Client: My target is a histidine kinase-like protein from Kineococcus, possibly just one domain of it: MPTVALRFSPLAEHVRTARLVAVAVARRAGFEETQLDEIRIAIGEACARAVLRTRGDALVTMDLTDDDDRLDVVVRDAAAVGGVPHADDEDPLALALMAGMAEDVSVDDSDSSAGAVRMSWSRQQPSASIGDSEPAGP

The starting design is a 68-residue minibinder: SPEEGRRPLIRVVSENGESLDVEIPPNPKIPPDAVGIVYVSQDRLEKNGESDEEALAEFARLIREGLQ

In silico complex, binder last:
Amino acid sequence: MPTVALRFSPLAEHVRTARLVAVAVARRAGFEETQLDEIRIAIGEACARAVLRTRGDALVTMDLTDDDDRLDVVVRDAAAVGGVPHADDEDPLALALMAGMAEDVSVDDSDSSAGAVRMSWSRQQPSASIGDSEPAGP
Amino acid sequence: SPEEGRRPLIRVVSENGESLDVEIPPNPKIPPDAVGIVYVSQDRLEKNGESDEEALAEFARLIREGLQ
């Protein structure tokens, strides 16, 4: 069972809500501000993509699991029967941004009527000893 | 009569059925019947010494602050 599950109508205006929910989960889990920014950007791209792929009478779903210093996110769409239209010009950019912001990204498009994007982050360790215990590079 | 209380909202719902509504600022592009529902597993949301109610309220507060 996820820590938080968001279900929303596929409206661009709800992407802001999805970002706020994800950041709230991550902040309570102790993620630092840099990672909160990465999460916000990746969630925004994944949810905006899902909104474009979801038929108007269905819901986008976002499941967030906070466990063992990791945040795992699954964003699911619900396309019309007959599949999603050809990817628009922005889809390769959205996927690239997600891959740049999250530690792991996988896309499951095996079912043309329902896709999923999975992303994850590991919470940064307290940095008190990192600079002291690692020699400076040249 | 005018539609009262028909404002877009996020409904935060706990596993035990308690809920808190967070109003979204007025937005004409969001119809009143649009869905925005957050389901929360309170056992997994709770942190260090919080009660179920405290965890739910803090989570809703964070969302509300981000909307401003």
């Amino acid at each position: 069972m996820p820590t938080v599950a968001l279900r929303f109508s596929p409206l661009a205006e709800h992407v802001r809500t999805a970002r706020l929910v994800a950041v709230a989960v991550a902040r309570r889990a102790g993620f630092e501000e840099t990672q909160l920014d990465e999460i916000r950007i990746a969630i925004g791209e994944a949810c905006a993509r899902a909104v474009l792929r979801t038929r108007g009478d269905a819901l986008v779903t976002m499941d967030l699991t906070d466990d063992d210093d990791r945040l795992d996110v699954v964003v699911r769409d619900a396309a019309a029967v007959g599949g999603v239209p050809h990817a628009d010009d922005e889809d390769p950019l959205a996927l690239a941004l997600m891959a740049g912001m999250a530690e792991d990204v996988s896309v499951d498009d095996s079912d043309s009527s329902a896709g999923a994007v999975r992303m994850s982050w590991s919470r940064q360790q307290p940095s008190a000893s990192i600079g002291d215990s690692e020699p400076a590079g040249p | 009569s005018p539609e009262e209380g028909r404002r877009p909202l996020i409904r935060v719902v706990s596993e035990n059925g308690e809920s808190l509504d967070v109003e979204i600022p007025p937005n004409p592009k969001i119809p009143p019947d649009a869905v925005g529902i957050v389901y929360v597993s309170q056992d997994r949301l709770e942190k260090n010494g919080e009660s179920d109610e405290e965890a739910l309220a803090e989570f809703a507060r964070l969302i509300r602050e981000g909307l401003q």

How does it sit?

Consultant: All structures and outcomes here are computed, not measured. The binder's third strand pairs with a target strand: binder Val35, Ile37, Tyr39 and the adjoining Ser41 make backbone hydrogen bonds with target Ser9, Arg7, Ala5 and Thr3, respectively. The binder's second helix lies against a target helix, with its Phe59 among target Val4, Ala24, Val25 and Arg28. Binder Lys47 and Glu50 form salt bridges with target Asp66 and Arg28, respectively.

Each step mutates the binder and is compared with the working design, meaning the best one so far.

Client: What is the verdict on Phe59Arg?

Consultant: Strongly detrimental, by prediction. Phenylalanine rests in a largely nonpolar patch around target Val4, Ala24 and Val25, where a charged group would probably be costly to bury. The variant cannot be placed reliably, so its contacts are unknown. Phe59 stays.

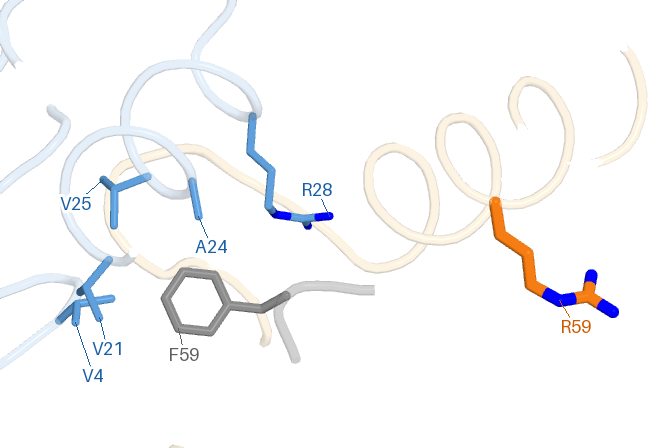
Phe59Arg laid onto the earlier pose, with the old side chain gray, the new one orange, and target Val4, Val21, Ala24, Val25 and Arg28 blue. In every panel, a dashed line is a polar contact in that particular model; some don't hold up in repeat predictions, and the text doesn't count them.

Client: Does Gly36Leu give better affinity than the working design has?

Consultant: Yes, far better predicted affinity, and it is carried forward. Glycine, in the pairing strand, only grazes the target. Leucine reaches target Leu6 and Phe8 on the strand and His14 and Thr17 on the helix. Filling that space with a hydrophobic side chain appears to outweigh the loss of a hydrogen bond from binder Val35 to target His14.

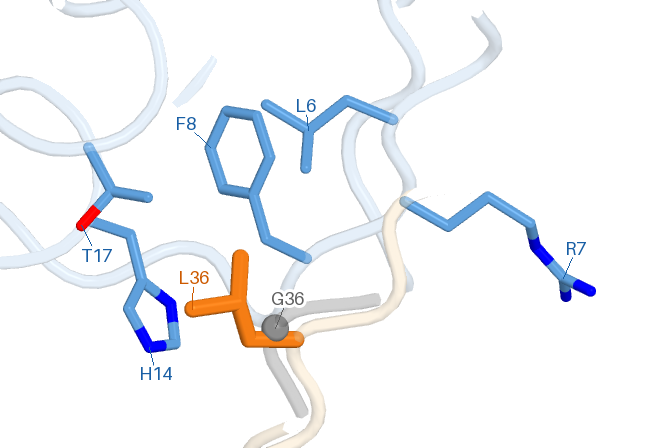
Gly36Leu with target Leu6, Arg7, Phe8, His14 and Thr17.

Client: What does Phe59Asp do to affinity?

Consultant: It lowers predicted affinity sharply, so Phe59 remains. The ring that lies against the target's valines is gone, and again no dependable pose emerges. Since both charges fare badly, this patch probably needs a nonpolar partner.

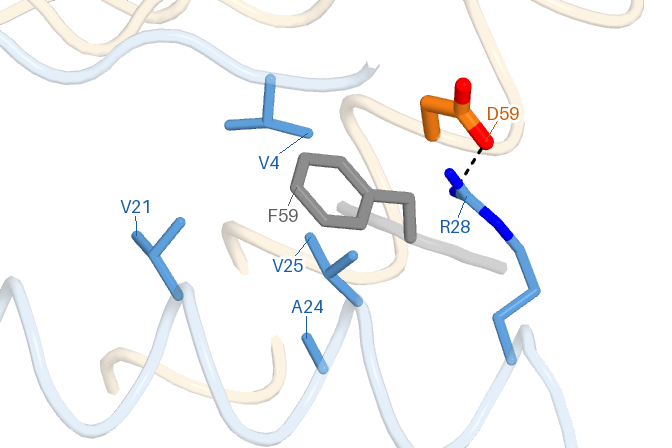
Phe59Asp with target Val4, Val21, Ala24, Val25 and Arg28.

Client: Does the Arg44Leu variant bind more tightly or more loosely?

Consultant: Much more tightly, as modelled, and it becomes the working design. Arginine, in the binder's first helix, touches target Met1 and Thr3 and hydrogen-bonds to the Met1 backbone. Leucine sits against target Thr3 and Val4, while its backbone bonds to target Arg28. A compact nonpolar side chain seems to suit that surface. Contacts also change elsewhere, with binder Val35 losing its bonds to target Ser9 and binder Leu67 gaining one to target Arg16, so the effect may not be purely local.

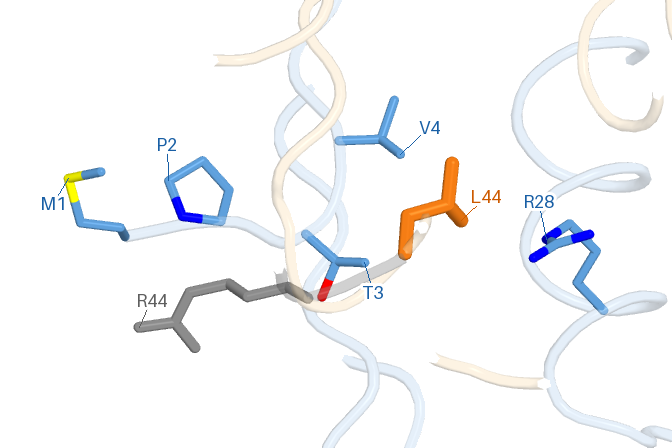
Arg44Leu with target Met1, Pro2, Thr3, Val4 and Arg28.

Client: Your verdict on Val13Ile?

Consultant: Predicted to be detrimental, so it is dropped. Neither side chain, in the binder's first strand, keeps a steady contact with the target. Binder Val35 regains its bonds to target Ser9 while binder Ile30 leaves target His14, but these changes do not explain the decline.

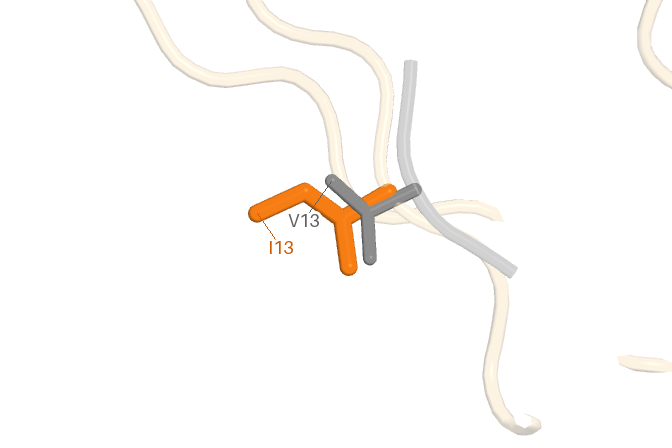
Val13Ile, with no target residue near enough to be drawn.

Client: Does Leu36Tyr improve affinity?

Consultant: No, predicted affinity is about equal, and leucine stays. Tyrosine keeps the contacts with target Leu6, His14 and Thr17 and adds a hydrogen bond to His14, but gives up Phe8. Some contacts elsewhere go too, so gains and losses may cancel.

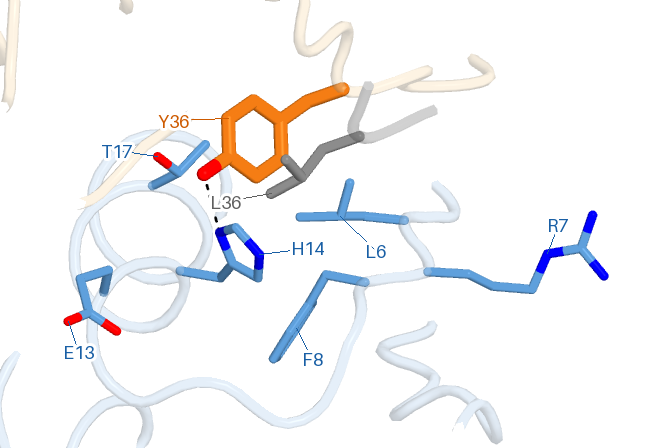
Leu36Tyr with target Leu6, Phe8, His14 and Thr17.

Client: What does Leu36Trp do to affinity?

Consultant: It greatly lowers computed affinity and is set aside. Tryptophan touches everything leucine does, reaches target Ala18 and hydrogen-bonds to target His14. However, binder Leu44 loses target Val4, and binder Lys47 loses target Arg28. Given that leucine and tyrosine both fit, the double ring may be too bulky for the binder to sit comfortably. More local contact need not mean a better interface.

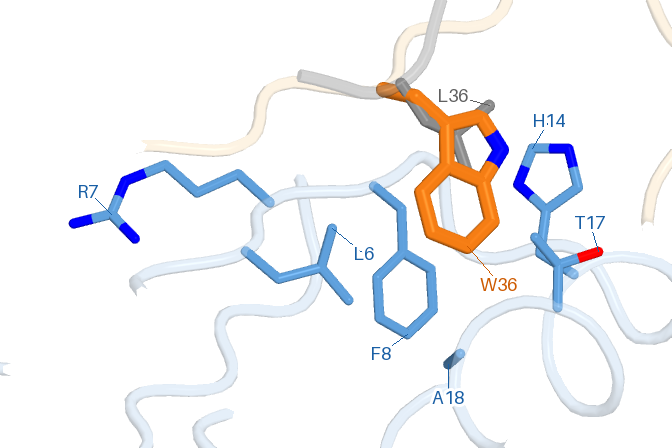
Leu36Trp with target Leu6, Phe8, His14, Thr17 and Ala18.

Client: Is binding tighter or looser with Lys47Arg?

Consultant: Looser, in the prediction, so lysine is kept. From the binder's first helix, lysine lies against target Arg28 and Ala29 while pairing with target Asp66. Arginine keeps that salt bridge and adds a bond to the Asp66 backbone, but leaves the other two residues. The lost packing may be the cost; preserving the charge is evidently not enough.

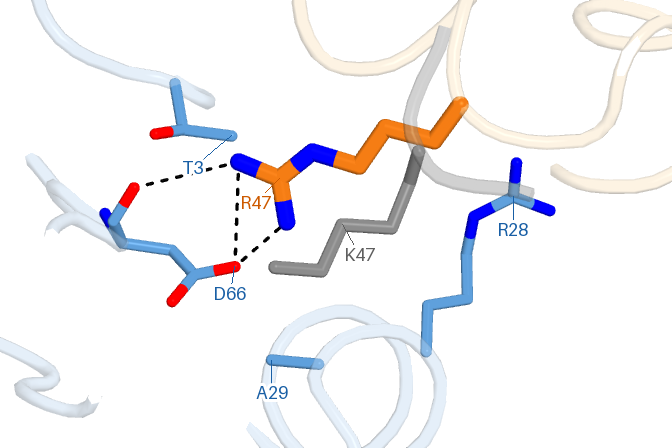
Lys47Arg with target Thr3, Arg28, Ala29 and Asp66.

Client: And the verdict on Val38Glu?

Consultant: Highly detrimental to predicted binding; valine stays. From the pairing strand, valine contacts the nonpolar target Val21. Glutamate instead forms a salt bridge with target Arg7 and a backbone bond with target Ala5, and the pose shifts, taking binder Lys29 and Ile30 off target Glu13. The likely reason is that the original setting accommodates a charge poorly.

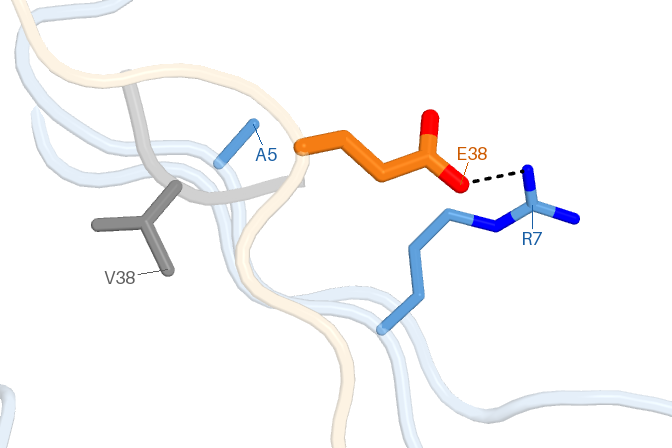
Val38Glu with target Ala5 and Arg7, the old binder laid onto the new pose.

Client: Does Glu50Leu give better affinity?

Consultant: Yes, predicted affinity is better, and the mutation joins the working design. This loop glutamate forms a salt bridge with target Arg28, whereas leucine rests against the same residue. Arginine has a hydrocarbon stretch as well as a charge, and covering it may be worth more than an ion pair competing with water. Binder Val35 also recovers its bonds to target Ser9, although binder Ile10 and Leu36 lose touch with target Thr17.

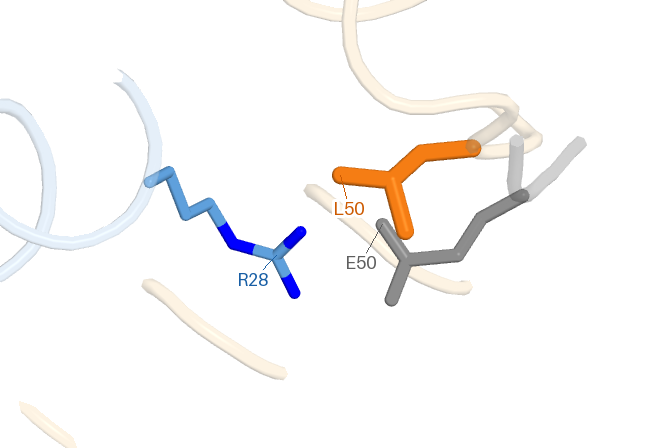
Glu50Leu with target Arg28, the old binder laid onto the new pose.

Client: How does Val38Ile affect affinity?

Consultant: Predicted affinity holds steady, so valine is retained. In the current working design it contacts target Leu6, and isoleucine does the same. Both are branched, nonpolar residues suited to a strand, and the extra carbon seems to add nothing.

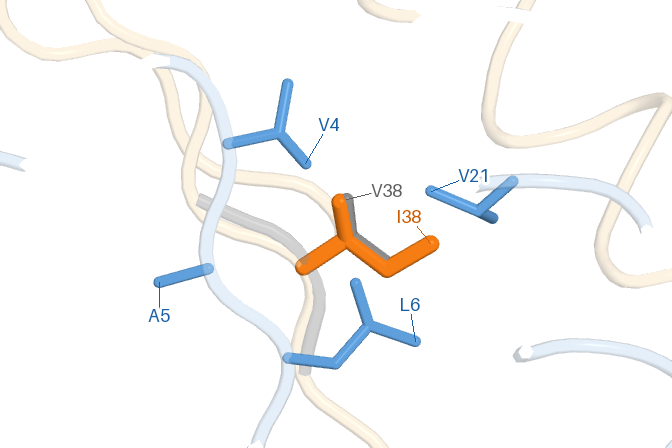
Val38Ile with target Val4, Ala5, Leu6 and Val21.

Client: Does Asp33Asn tighten or loosen binding?

Consultant: Neither; it is expected to bind about as well, and is not adopted. Both side chains only brush target Ser9 from a binder loop, which suggests that the charge here matters little.

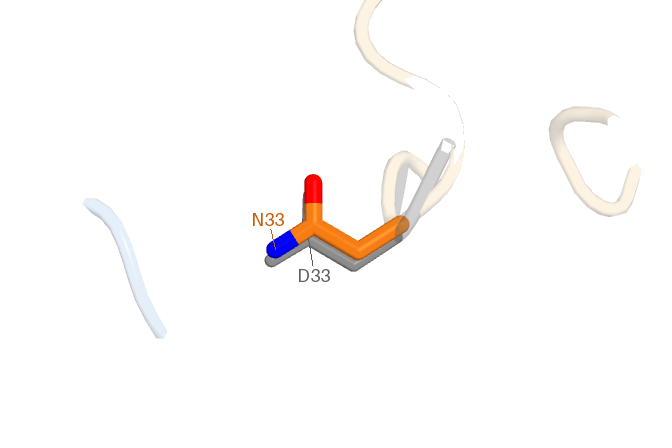
Asp33Asn, with no target residue close enough to be shown.

Client: What is the verdict on Glu65Lys?

Consultant: Neutral, as computed, so glutamate stays. Either residue leans on target Leu20 from the binder's second helix. That contact probably uses the carbon part of the side chain, which would explain why reversing the charge makes so little difference.

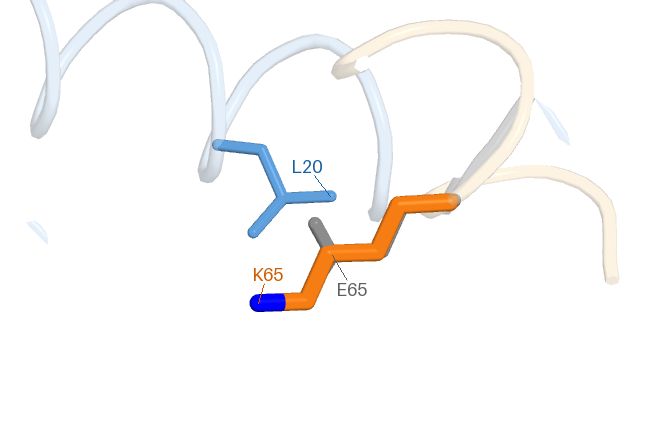
Glu65Lys with target Leu20.

Client: Does Val38Tyr bring better affinity?

Consultant: No, far poorer predicted affinity, and it is discarded. Valine fits against target Leu6, while the tyrosine variant has no trustworthy pose to inspect. Taken with glutamate and isoleucine, this suggests a site for a modest nonpolar side chain, with little tolerance for a charge or a large ring.

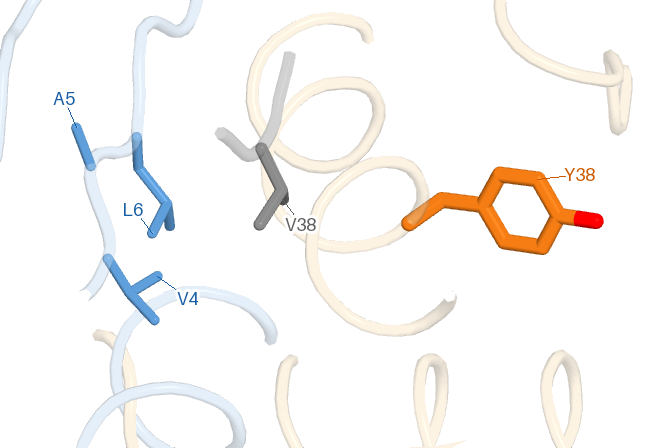
Val38Tyr laid onto the earlier pose, with target Val4, Ala5 and Leu6.

Client: What does Tyr39Phe do to affinity?

Consultant: Nothing meaningful in the prediction, and tyrosine remains. Tyrosine lies across target Met1, Ala5 and Arg7. Phenylalanine keeps only the Met1 packing, but preserves the backbone pairing with Ala5. The hydroxyl therefore looks dispensable.

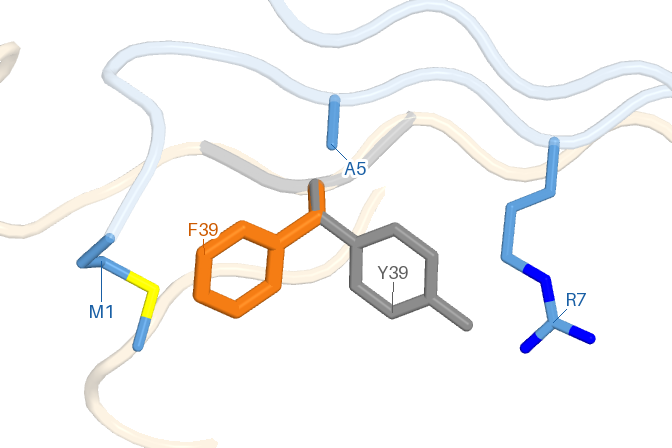
Tyr39Phe with target Met1, Ala5 and Arg7.

Client: Does the Ala34Leu variant hold the target more tightly or more loosely?

Consultant: More loosely, as modelled, so alanine stays. In the loop before the pairing strand, alanine scarcely reaches target Ser9 and Leu11. Leucine engages target Leu11 and His14, but binder Leu36 trades target Phe8 for Thr17, and binder Lys29 leaves target Glu13. The added bulk may unsettle its neighbours.

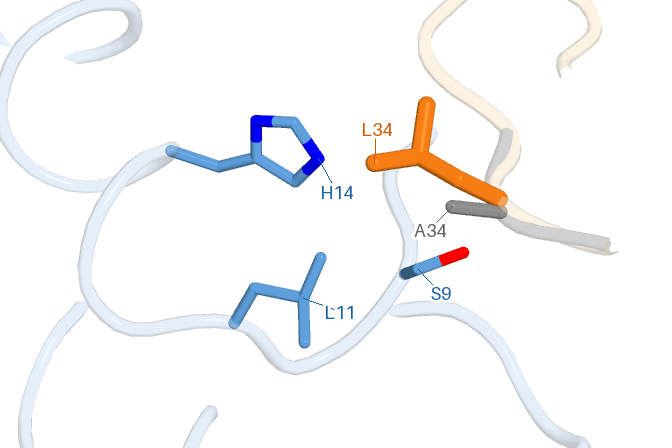
Ala34Leu with target Ser9, Leu11 and His14.

Client: Your verdict on Lys29Arg?

Consultant: Predicted to be neutral, so the working design is unchanged. This loop lysine already touches target Glu13. Arginine keeps the contact and adds a salt bridge, which perhaps gains little because water competes for both charges.

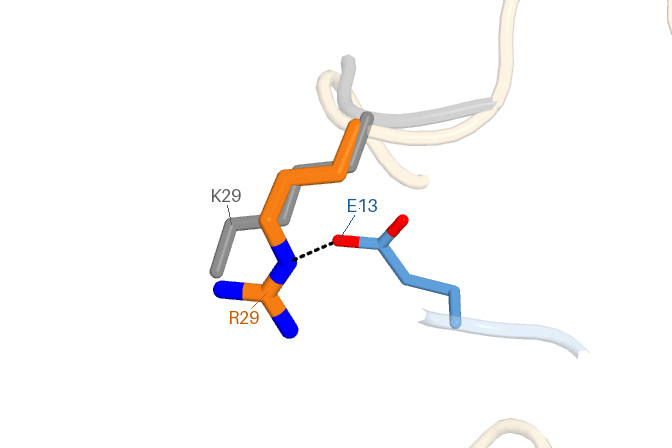
Lys29Arg with target Glu13.

Client: Which design comes out best overall?

Consultant: The one carrying Gly36Leu, Arg44Leu and Glu50Leu. It is predicted to bind far better than the start, with a confidently modelled interface.

Its sequence is: SPEEGRRPLIRVVSENGESLDVEIPPNPKIPPDAVLIVYVSQDLLEKNGLSDEEALAEFARLIREGLQ

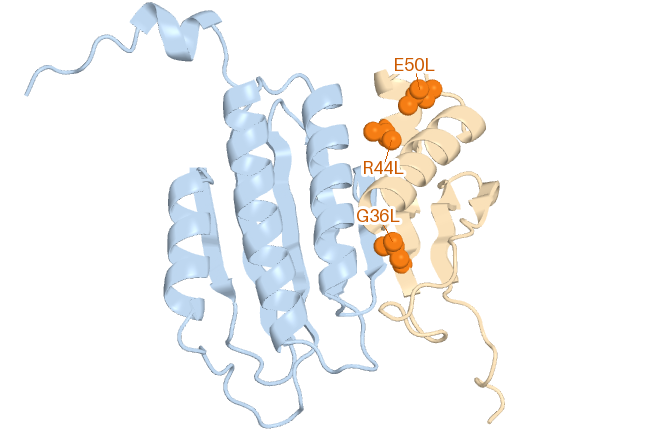
The whole final complex, with the target pale blue, the binder pale orange and the side chains that differ from the start as orange spheres.

Client: So what does this target want from a binder?

Consultant: The predictions favor a strand, around binder positions 35 to 41, that pairs with the target backbone from Thr3 to Ser9, supported by nonpolar side chains of suitable size. Binder position 36 does well with leucine against target Phe8 and His14; tyrosine is comparable, while glycine and tryptophan are far poorer. Position 38 suits valine or isoleucine beside target Leu6. Position 59 favors phenylalanine over either charged residue tried, among target Val4, Val21 and Val25.

Leucine is also favored at binder position 44, against target Thr3 and Val4, and at 50, against target Arg28. Lysine is preferred to arginine at 47, opposite target Asp66. The mutations tried at binder positions 29, 33, 39 and 65 make little predicted difference.

On the binder, the predictions argue against charge at 59, glutamate or tyrosine at 38, leucine at 34 and isoleucine at 13. Overall, they reward well-fitted hydrophobic packing more than extra bulk or added salt bridges.